# Fitting an antibody to a bacterial helix-turn-helix domain

A site that mixes oily and charged side chains poses a chemical problem: a binder must cover the oily ones without taking water from the charged ones and leaving them unpartnered. The target here, a bacterial HTH cro/C1-type domain-containing protein, presents leucines and a methionine alongside lysine, glutamate and arginine.

Target sequence: MRTANEIVSKLKEHQPSTPSKWRENAEWRMANKPWLRYSQRIAMMMLDRMEELHMSQKQLAELMGCSQQYVSKVLKGQENLSLETLSKIERCLNLQIISEPVMV

Starting antibody Fv: VH: QVQLVQSGAEVKKPGASVKVSCKASGYDSTAGFLHWVRQAPGQGLEWMGYIFMLADIIKYNEKFKGKATMTSDTSASTAYMELSSLRSDDTAVYYCARQALGEDSYFDYWGQGTTVTVSS VL: DIVMTQSPSTLSASVGDRVTITCKASQSDDDDLAWYQQKPGKAPKLLISDASKLQSGVPSRFSGSGSGTEFTLTISSLQPDDFATYFCQQDDDGTITFGQGTKLEIK

The predicted pose of the binder on its target:
């Protein structure tokens, strides 16, 4: 399992940002938008799987029926993803992101 | 070594169907696009469509919808194409071809071709 | 859909000649055009990708150029092994289109 620092490092590879404030803004977003950890984890899972499959962003966009620009946006790890988009990601990359709800 | 091996030649009567196979080896065929291309005698190449085995996603050239059915058996690393209601103008060599890995949309490896002859 | 028109349809040439085959697209698209060589009874063989990128194992006498709507394949000094049919190919948003082919014959 990747640590929070490993997740942040991998996502920086795909984001243009202002360097002086990037770390501070990321820490604020993690504390104030708790759903972002899911978006960032999903983006990292997508990047890892695409690397395993030798799949480009253009190829993933073809499979998902969307633009390459949208795939690039999702891979930045800051999108609030719909269940519909998650289902496409799971199918196209053969990932399990959504599991059955559990009552505790 | 990457290799695509197709099933042997077929001779069919009009109205029959045929199923051509393409067995991939030397790479992870489930993670790539596999295309079908036909060539009628003395004619050029016509793209028929692709299958992406991992997700069972298929795209057909509109010309071949209803004529061709693409399937796969991922455990056997094999793609299939079935042609239904054969007519004499379905006589052709049918190739499978691998789309190169990455962003490029070209075919770096081809099967040897399967000749399908439809005659009365 | 993009229509790919090759010219000439048939080209007669001698060993040692410089030959040029042209592929013209009906619409401007990305420069991801490919060239293939096909000998009788054999599957096509990829020669050039991305309009100009020579594939591994392809002799350096082959070259490609062009962009937009017009692309060329050039053989700088024709060899006996080069007599074949040549096809261009382009991708239009996931739909693959081939040119009709150019048959290169020995004079």

Every structure here is computed, and every change in binding is a prediction model's judgment of the interface rather than a measurement. H: and L: mark the antibody's heavy and light chains, target residues have no prefix, and numbering is sequential along each chain. Each variant is built from and compared with the incumbent, the best design so far.

Initially, CDR-H2 supplies much of the interface, reaching Leu53, Met55, Glu62, Leu63, Arg91 and Asn94. H:Phe33 lies against Gln59 and Leu63, CDR-H3 meets His54, Ser56 and Gln59, and L:Asp32 pairs with Lys58.

## Variant 1

H:Y50N/H:G102S/L:D30Q comes out far behind in the prediction. In the incumbent, H:Tyr50 rests against Glu62 and hydrogen bonds to it, H:Gly102 makes backbone hydrogen bonds to Ser56 and Gln59, and L:Asp30 has no steady partner. Asparagine may fall short of Glu62, and serine may crowd the loop. The variant cannot be placed reliably on the target, so these are inferences from the old contacts.

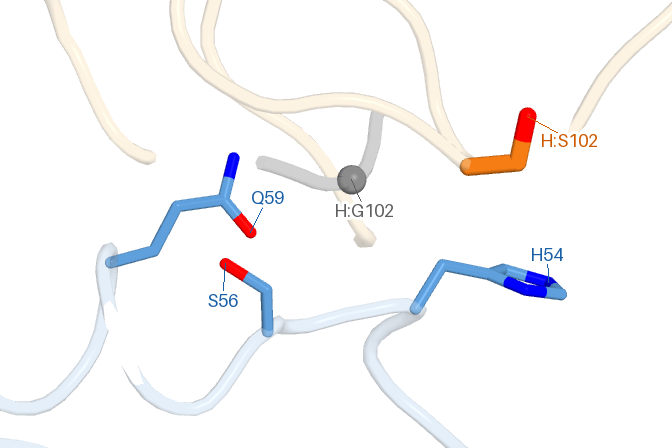
H:G102S, with the old residue in gray, the new side chain in orange, and target His54, Ser56 and Gln59 in blue. Here and below, any dashes link polar atoms that lie close in one sampled model; the text goes by what most predictions agree on, which may be fewer bonds.

## Variant 2

H:D56H/H:L101I/H:G102Y is computed to be strongly unfavorable, and its binding position is uncertain. H:Asp56 originally has a backbone hydrogen bond to Arg91, and H:Leu101 touches His54. A bulky tyrosine may disturb the backbone bonds at position 102, though the three effects cannot be separated.

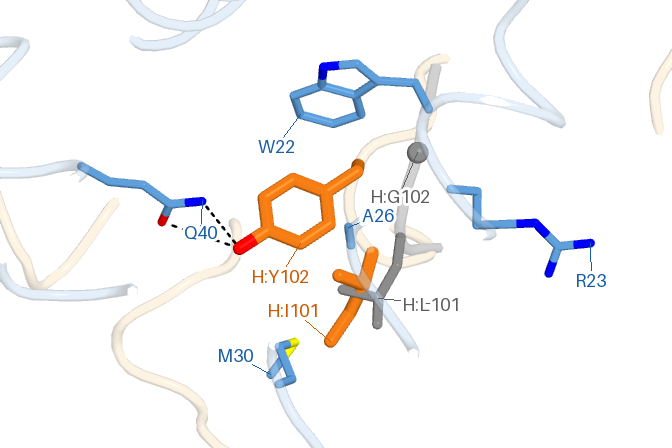
H:G102Y/H:L101I, with the binders superimposed and target Trp22, Arg23 and Met30 drawn.

## Variant 3

The prediction puts H:Y50R/H:L54V far behind, without a dependable pose. Arginine could in principle pair with Glu62, but it lacks tyrosine's rigid ring. Valine, meanwhile, shortens a CDR-H2 side chain that reaches Leu53 and Asn94.

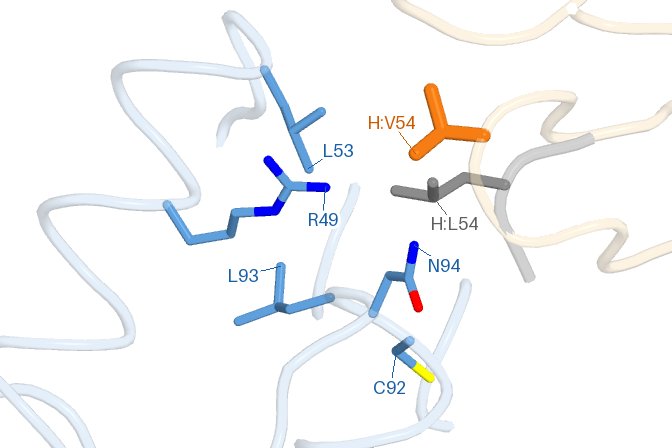
H:L54V with target Leu53, Cys92 and Asn94.

## Variant 4

H:A31F/H:I57Q/H:Q99H is also computed to be very unfavorable, leaving the new contacts uncertain. In the incumbent, H:Ala31 touches Leu53, H:Ile57 covers Leu63, and H:Gln99 grazes Gln59. Putting a polar amide beside Leu63 is one plausible cost.

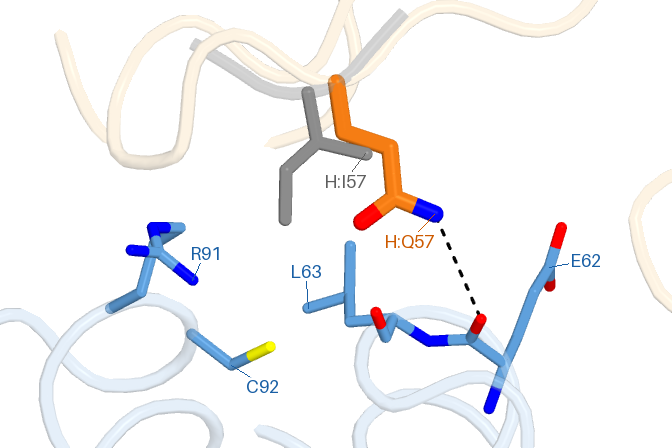
H:I57Q with target Glu62, Leu63, Arg91 and Cys92.

## Variant 5

With H:A31I/H:F52V, the design falls far behind in the prediction and finds no convincing placement. The H:Phe52 ring in CDR-H2 spans Met55 and Leu63, a hydrophobic surface that valine is probably too small to cover. Added bulk at position 31, beside Leu53, may also contribute.

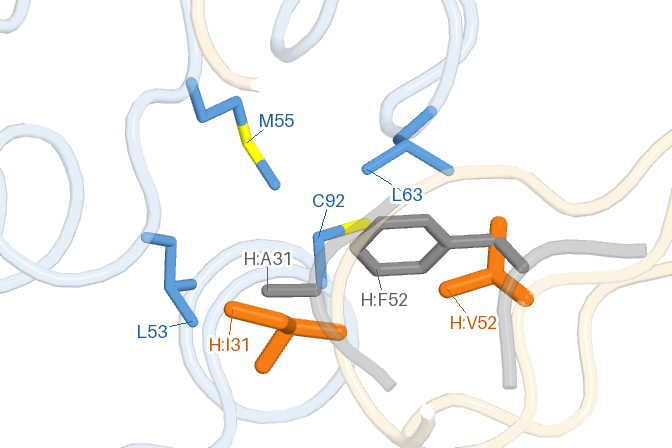
H:F52V/H:A31I with target Leu53, Met55, Leu63 and Cys92.

## Variant 6

H:F52L/H:K59H is computed to be highly unfavorable, with no trustworthy pose. Leucine stays hydrophobic but lacks the flat face that meets Met55 and Leu63. Histidine, shorter than lysine and mostly neutral, is unlikely to preserve the salt bridge from H:Lys59 to Glu62.

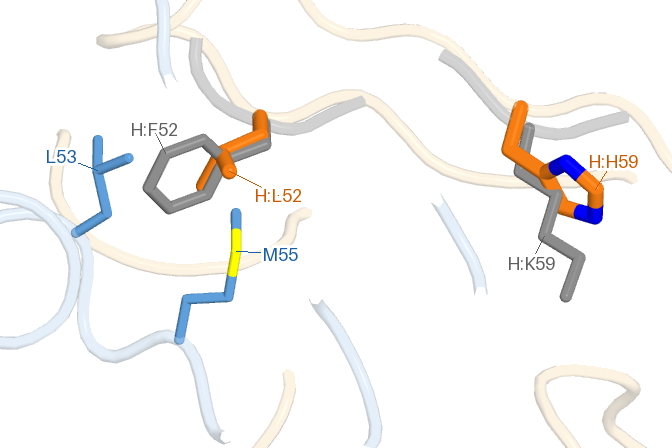
H:F52L/H:K59H, with the binders superimposed and target Leu53 and Met55 drawn.

## Variant 7

H:I57R alone comes out far behind in the prediction, so this loss has a single source. Isoleucine offers Leu63 a compact nonpolar surface. Although the new pose is unreliable, arginine probably suits that surface poorly, and nearby Arg91 may repel it.

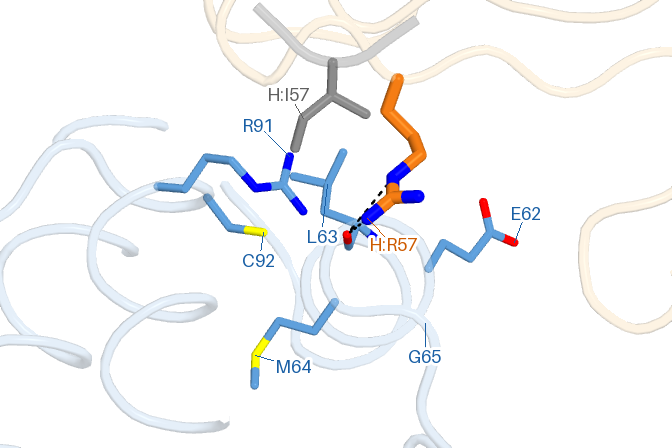
H:I57R with target Glu62, Leu63, Arg91 and Cys92.

## Variant 8

H:Y50R/H:S105E is computed to be sharply unfavorable, and its placement is doubtful. H:Ser105 only brushes Lys58, whereas H:Tyr50 engages Glu62 directly. Both substitutions offer a charge opposite to the target neighbor's, suggesting that charge matching is insufficient without suitable geometry.

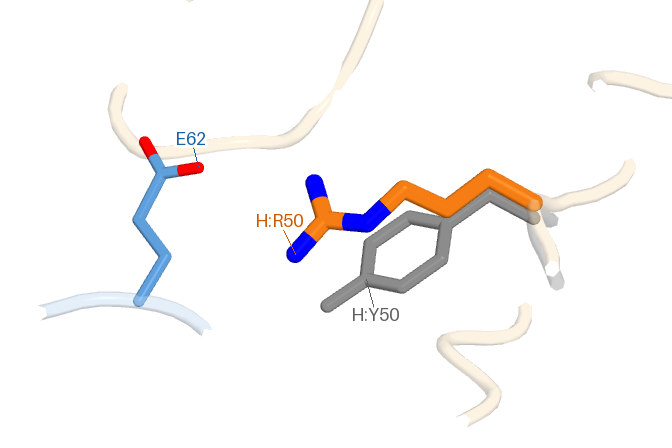
H:Y50R with target Glu62.

## Variant 9

In the prediction, H:F52W/L:D30S/L:G94E trails by a wide margin and lacks a credible pose. Tryptophan remains aromatic but may be too large beside Met55 and Leu63. L:Gly94 lightly touches Glu62, so glutamate there could add repulsion, while L:Asp30 has no steady contact to lose.

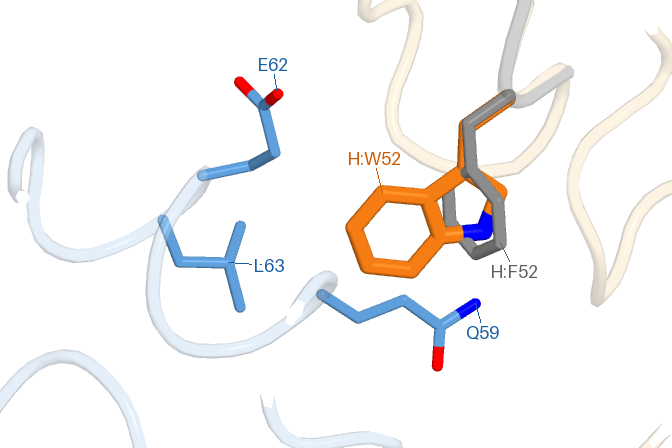
H:F52W, with the binders superimposed and target Gln59, Glu62 and Leu63 drawn.

## Variant 10

H:A31L/H:L101R is computed to be strongly unfavorable. It enlarges the CDR-H1 side chain beside Leu53 and puts a charge where H:Leu101 meets His54. Either could upset the fit, and the modelled complex is too uncertain to say which.

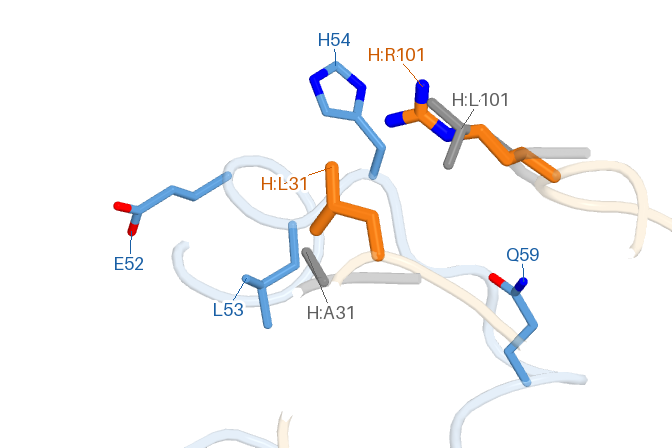
H:A31L/H:L101R with target Glu52, Leu53, His54 and Gln59.

## Variant 11

H:A31E comes out ahead in the prediction and becomes the incumbent. Alanine's contact with Leu53 disappears, and glutamate finds no steady partner. Elsewhere, H:Leu101 now reaches Leu53, H:Ile57 touches Cys92, and H:Ala100 gains a backbone hydrogen bond to Gln59, while H:Glu103 leaves Ser56. The benefit therefore seems indirect: glutamate's preference for water may let neighboring loops settle differently.

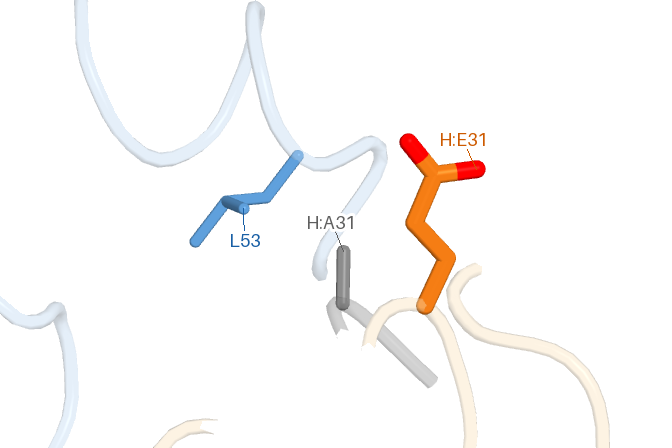
H:A31E with target Leu53.

## Variant 12

H:E103N/L:D29V/L:D92V is computed to be favorable, and all three substitutions join H:A31E in the incumbent. H:Asn103 keeps glutamate's backbone hydrogen bond to Gln59. Neither replaced aspartate has a steady contact, and of the valines only L:Val92 grazes Lys58.

Again, the gains appear at unchanged residues. H:Asp104 hydrogen bonds to Ser56 and lies against Lys58, and L:Asp91 gains a backbone hydrogen bond to Lys58. Removing three negative charges may ease repulsion within these acidic loops, but no single substitution can take the credit.

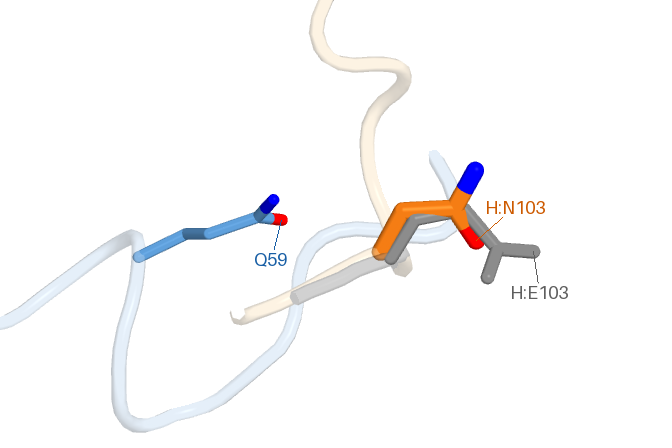
H:E103N with target Gln59.

## Variant 13

H:Y50P/H:F52T/H:N103R lands far behind the new incumbent in the prediction, with no reliable placement. It removes the rings facing Glu62, Met55 and Leu63, and proline may distort the backbone. Arginine could retain the backbone bond to Gln59 from position 103, but only if the loop keeps its shape.

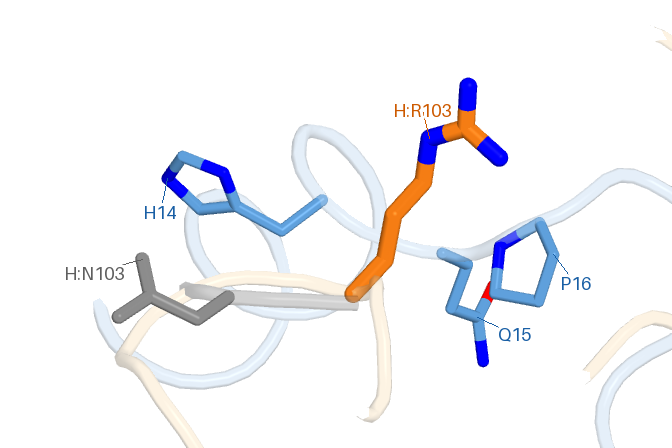
H:N103R, with the binders superimposed and target His14, Gln15 and Pro16 drawn.

## Variant 14

H:Y50D/H:F52V/H:A100N is computed to be very unfavorable, and its pose is unresolved. The same two rings are lost, and aspartate may repel Glu62. Enlarging H:Ala100 could also disturb its backbone hydrogen bond to Gln59.

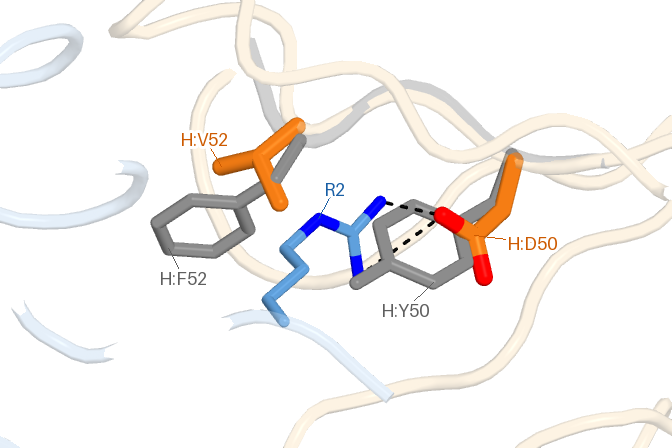
H:Y50D/H:F52V, with the binders superimposed and target Arg2 drawn.

## Variant 15

The prediction leaves H:F52V/H:L101S far behind and cannot position it with confidence. In the incumbent, H:Leu101 covers Leu53 and Met55 while H:Phe52 covers Met55 and Leu63. Shrinking both probably exposes much of this hydrophobic patch.

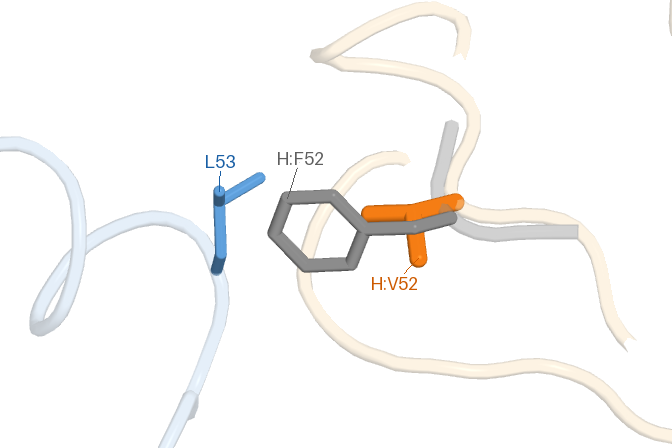
H:F52V, with the binders superimposed and target Leu53 drawn.

## Variant 16

L:D30E/L:D32Y comes out ahead in the prediction, and both CDR-L1 substitutions are carried forward. Position 30 has no steady contact before or after. Position 32 trades its salt bridge with Lys58 for a tyrosine lying against that residue. Lysine's long hydrocarbon stem can suit a ring, and water-exposed salt bridges often contribute little. This may explain the gain, although L:D32Y is not tested alone.

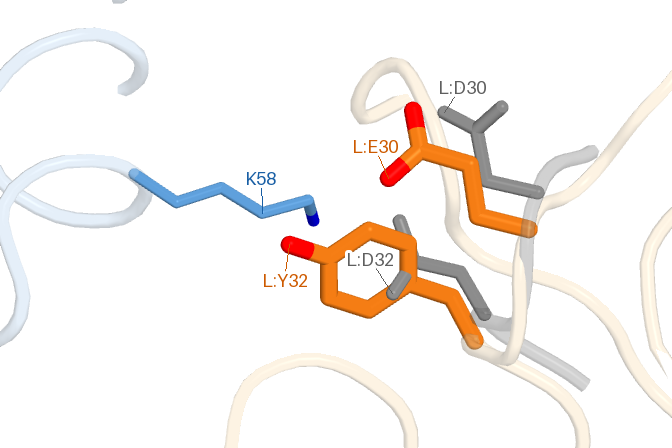
L:D32Y/L:D30E with target Lys58.

## Variant 17

H:Y50H/H:L101S/H:D104Q is computed to be highly unfavorable, with no dependable new contacts to inspect. Histidine may not reach Glu62 as tyrosine does, and serine offers little to Leu53 and Met55. Glutamine lengthens and neutralizes H:Asp104, possibly disrupting its hydrogen bonds with Ser56 and Lys58.

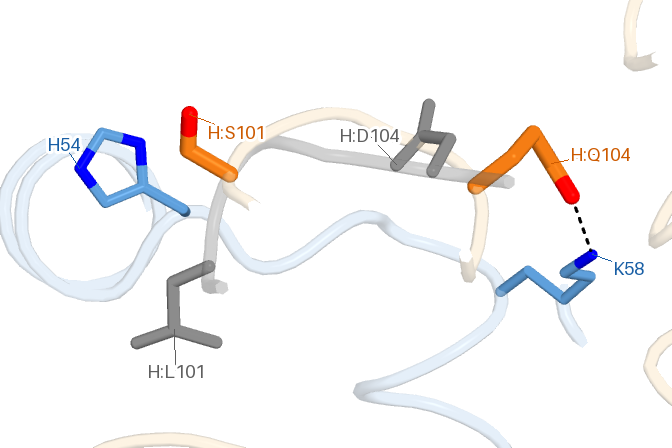
H:L101S/H:D104Q, with the binders superimposed and target His54 and Lys58 drawn.

## Variant 18

H:G32A/L:D93T/L:I96L comes out about level in the prediction, so the incumbent stays. Of the old residues, only L:Asp93 brushes the target, at Glu62, and none of the replacements makes a steady contact. Little change is consistent with such peripheral positions.

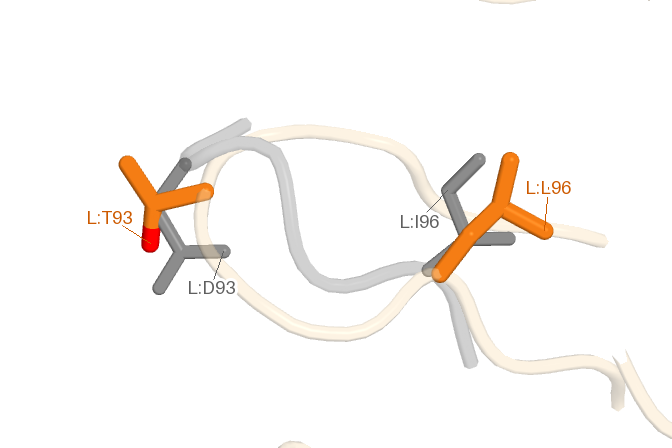
L:D93T/L:I96L, with no target residue near enough to draw.

## What this target wants from a binder

The best design overall is variant 16, carrying H:A31E/H:E103N/L:D29V/L:D30E/L:D32Y/L:D92V. It comes out far ahead of the start in the prediction, and its interface is modelled with moderate confidence.

Final sequence: VH: QVQLVQSGAEVKKPGASVKVSCKASGYDSTEGFLHWVRQAPGQGLEWMGYIFMLADIIKYNEKFKGKATMTSDTSASTAYMELSSLRSDDTAVYYCARQALGNDSYFDYWGQGTTVTVSS VL: DIVMTQSPSTLSASVGDRVTITCKASQSVEDYLAWYQQKPGKAPKLLISDASKLQSGVPSRFSGSGSGTEFTLTISSLQPDDFATYFCQQDVDGTITFGQGTKLEIK

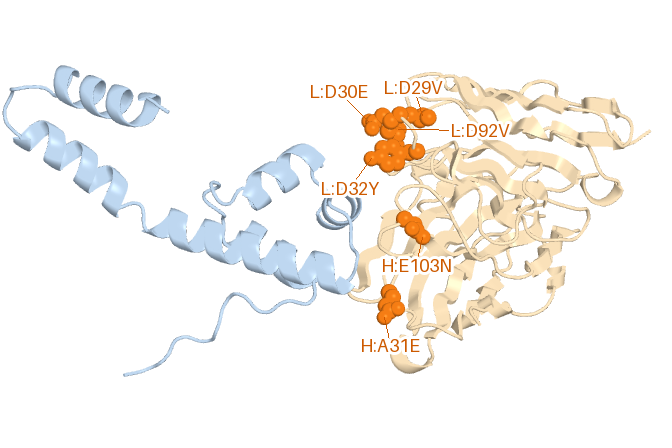
The final complex, with the target in pale blue, the binder in pale orange, and side chains that differ from the start as orange spheres.

The predictions favor a hydrophobic cover over Leu53, Met55 and Leu63, built from aromatic H:Phe33 and H:Phe52 and aliphatic H:Leu54, H:Ile57 and H:Leu101. Around it, Glu62 takes a hydrogen bond from H:Tyr50 and a salt bridge from H:Lys59, Ser56 takes a hydrogen bond from H:Asp104, and Lys58 meets H:Asp104 and L:Tyr32. Backbone hydrogen bonds tie CDR-H2 to Arg91 and CDR-H3 to Gln59, where the small H:Ala100 and H:Gly102 probably help. At the edges, the predictions favor glutamate at heavy-chain position 31 and, taken together, fewer acidic residues in CDR-H3 and the light-chain loops.

The clearest substitution to avoid is H:I57R. Every variant that replaces H:Tyr50, H:Phe52, H:Leu101 or H:Gly102 is also computed to be strongly unfavorable, though always alongside other substitutions. On this evidence, the predictions favor preserving the center of the interface and adjusting the chemistry at its rim.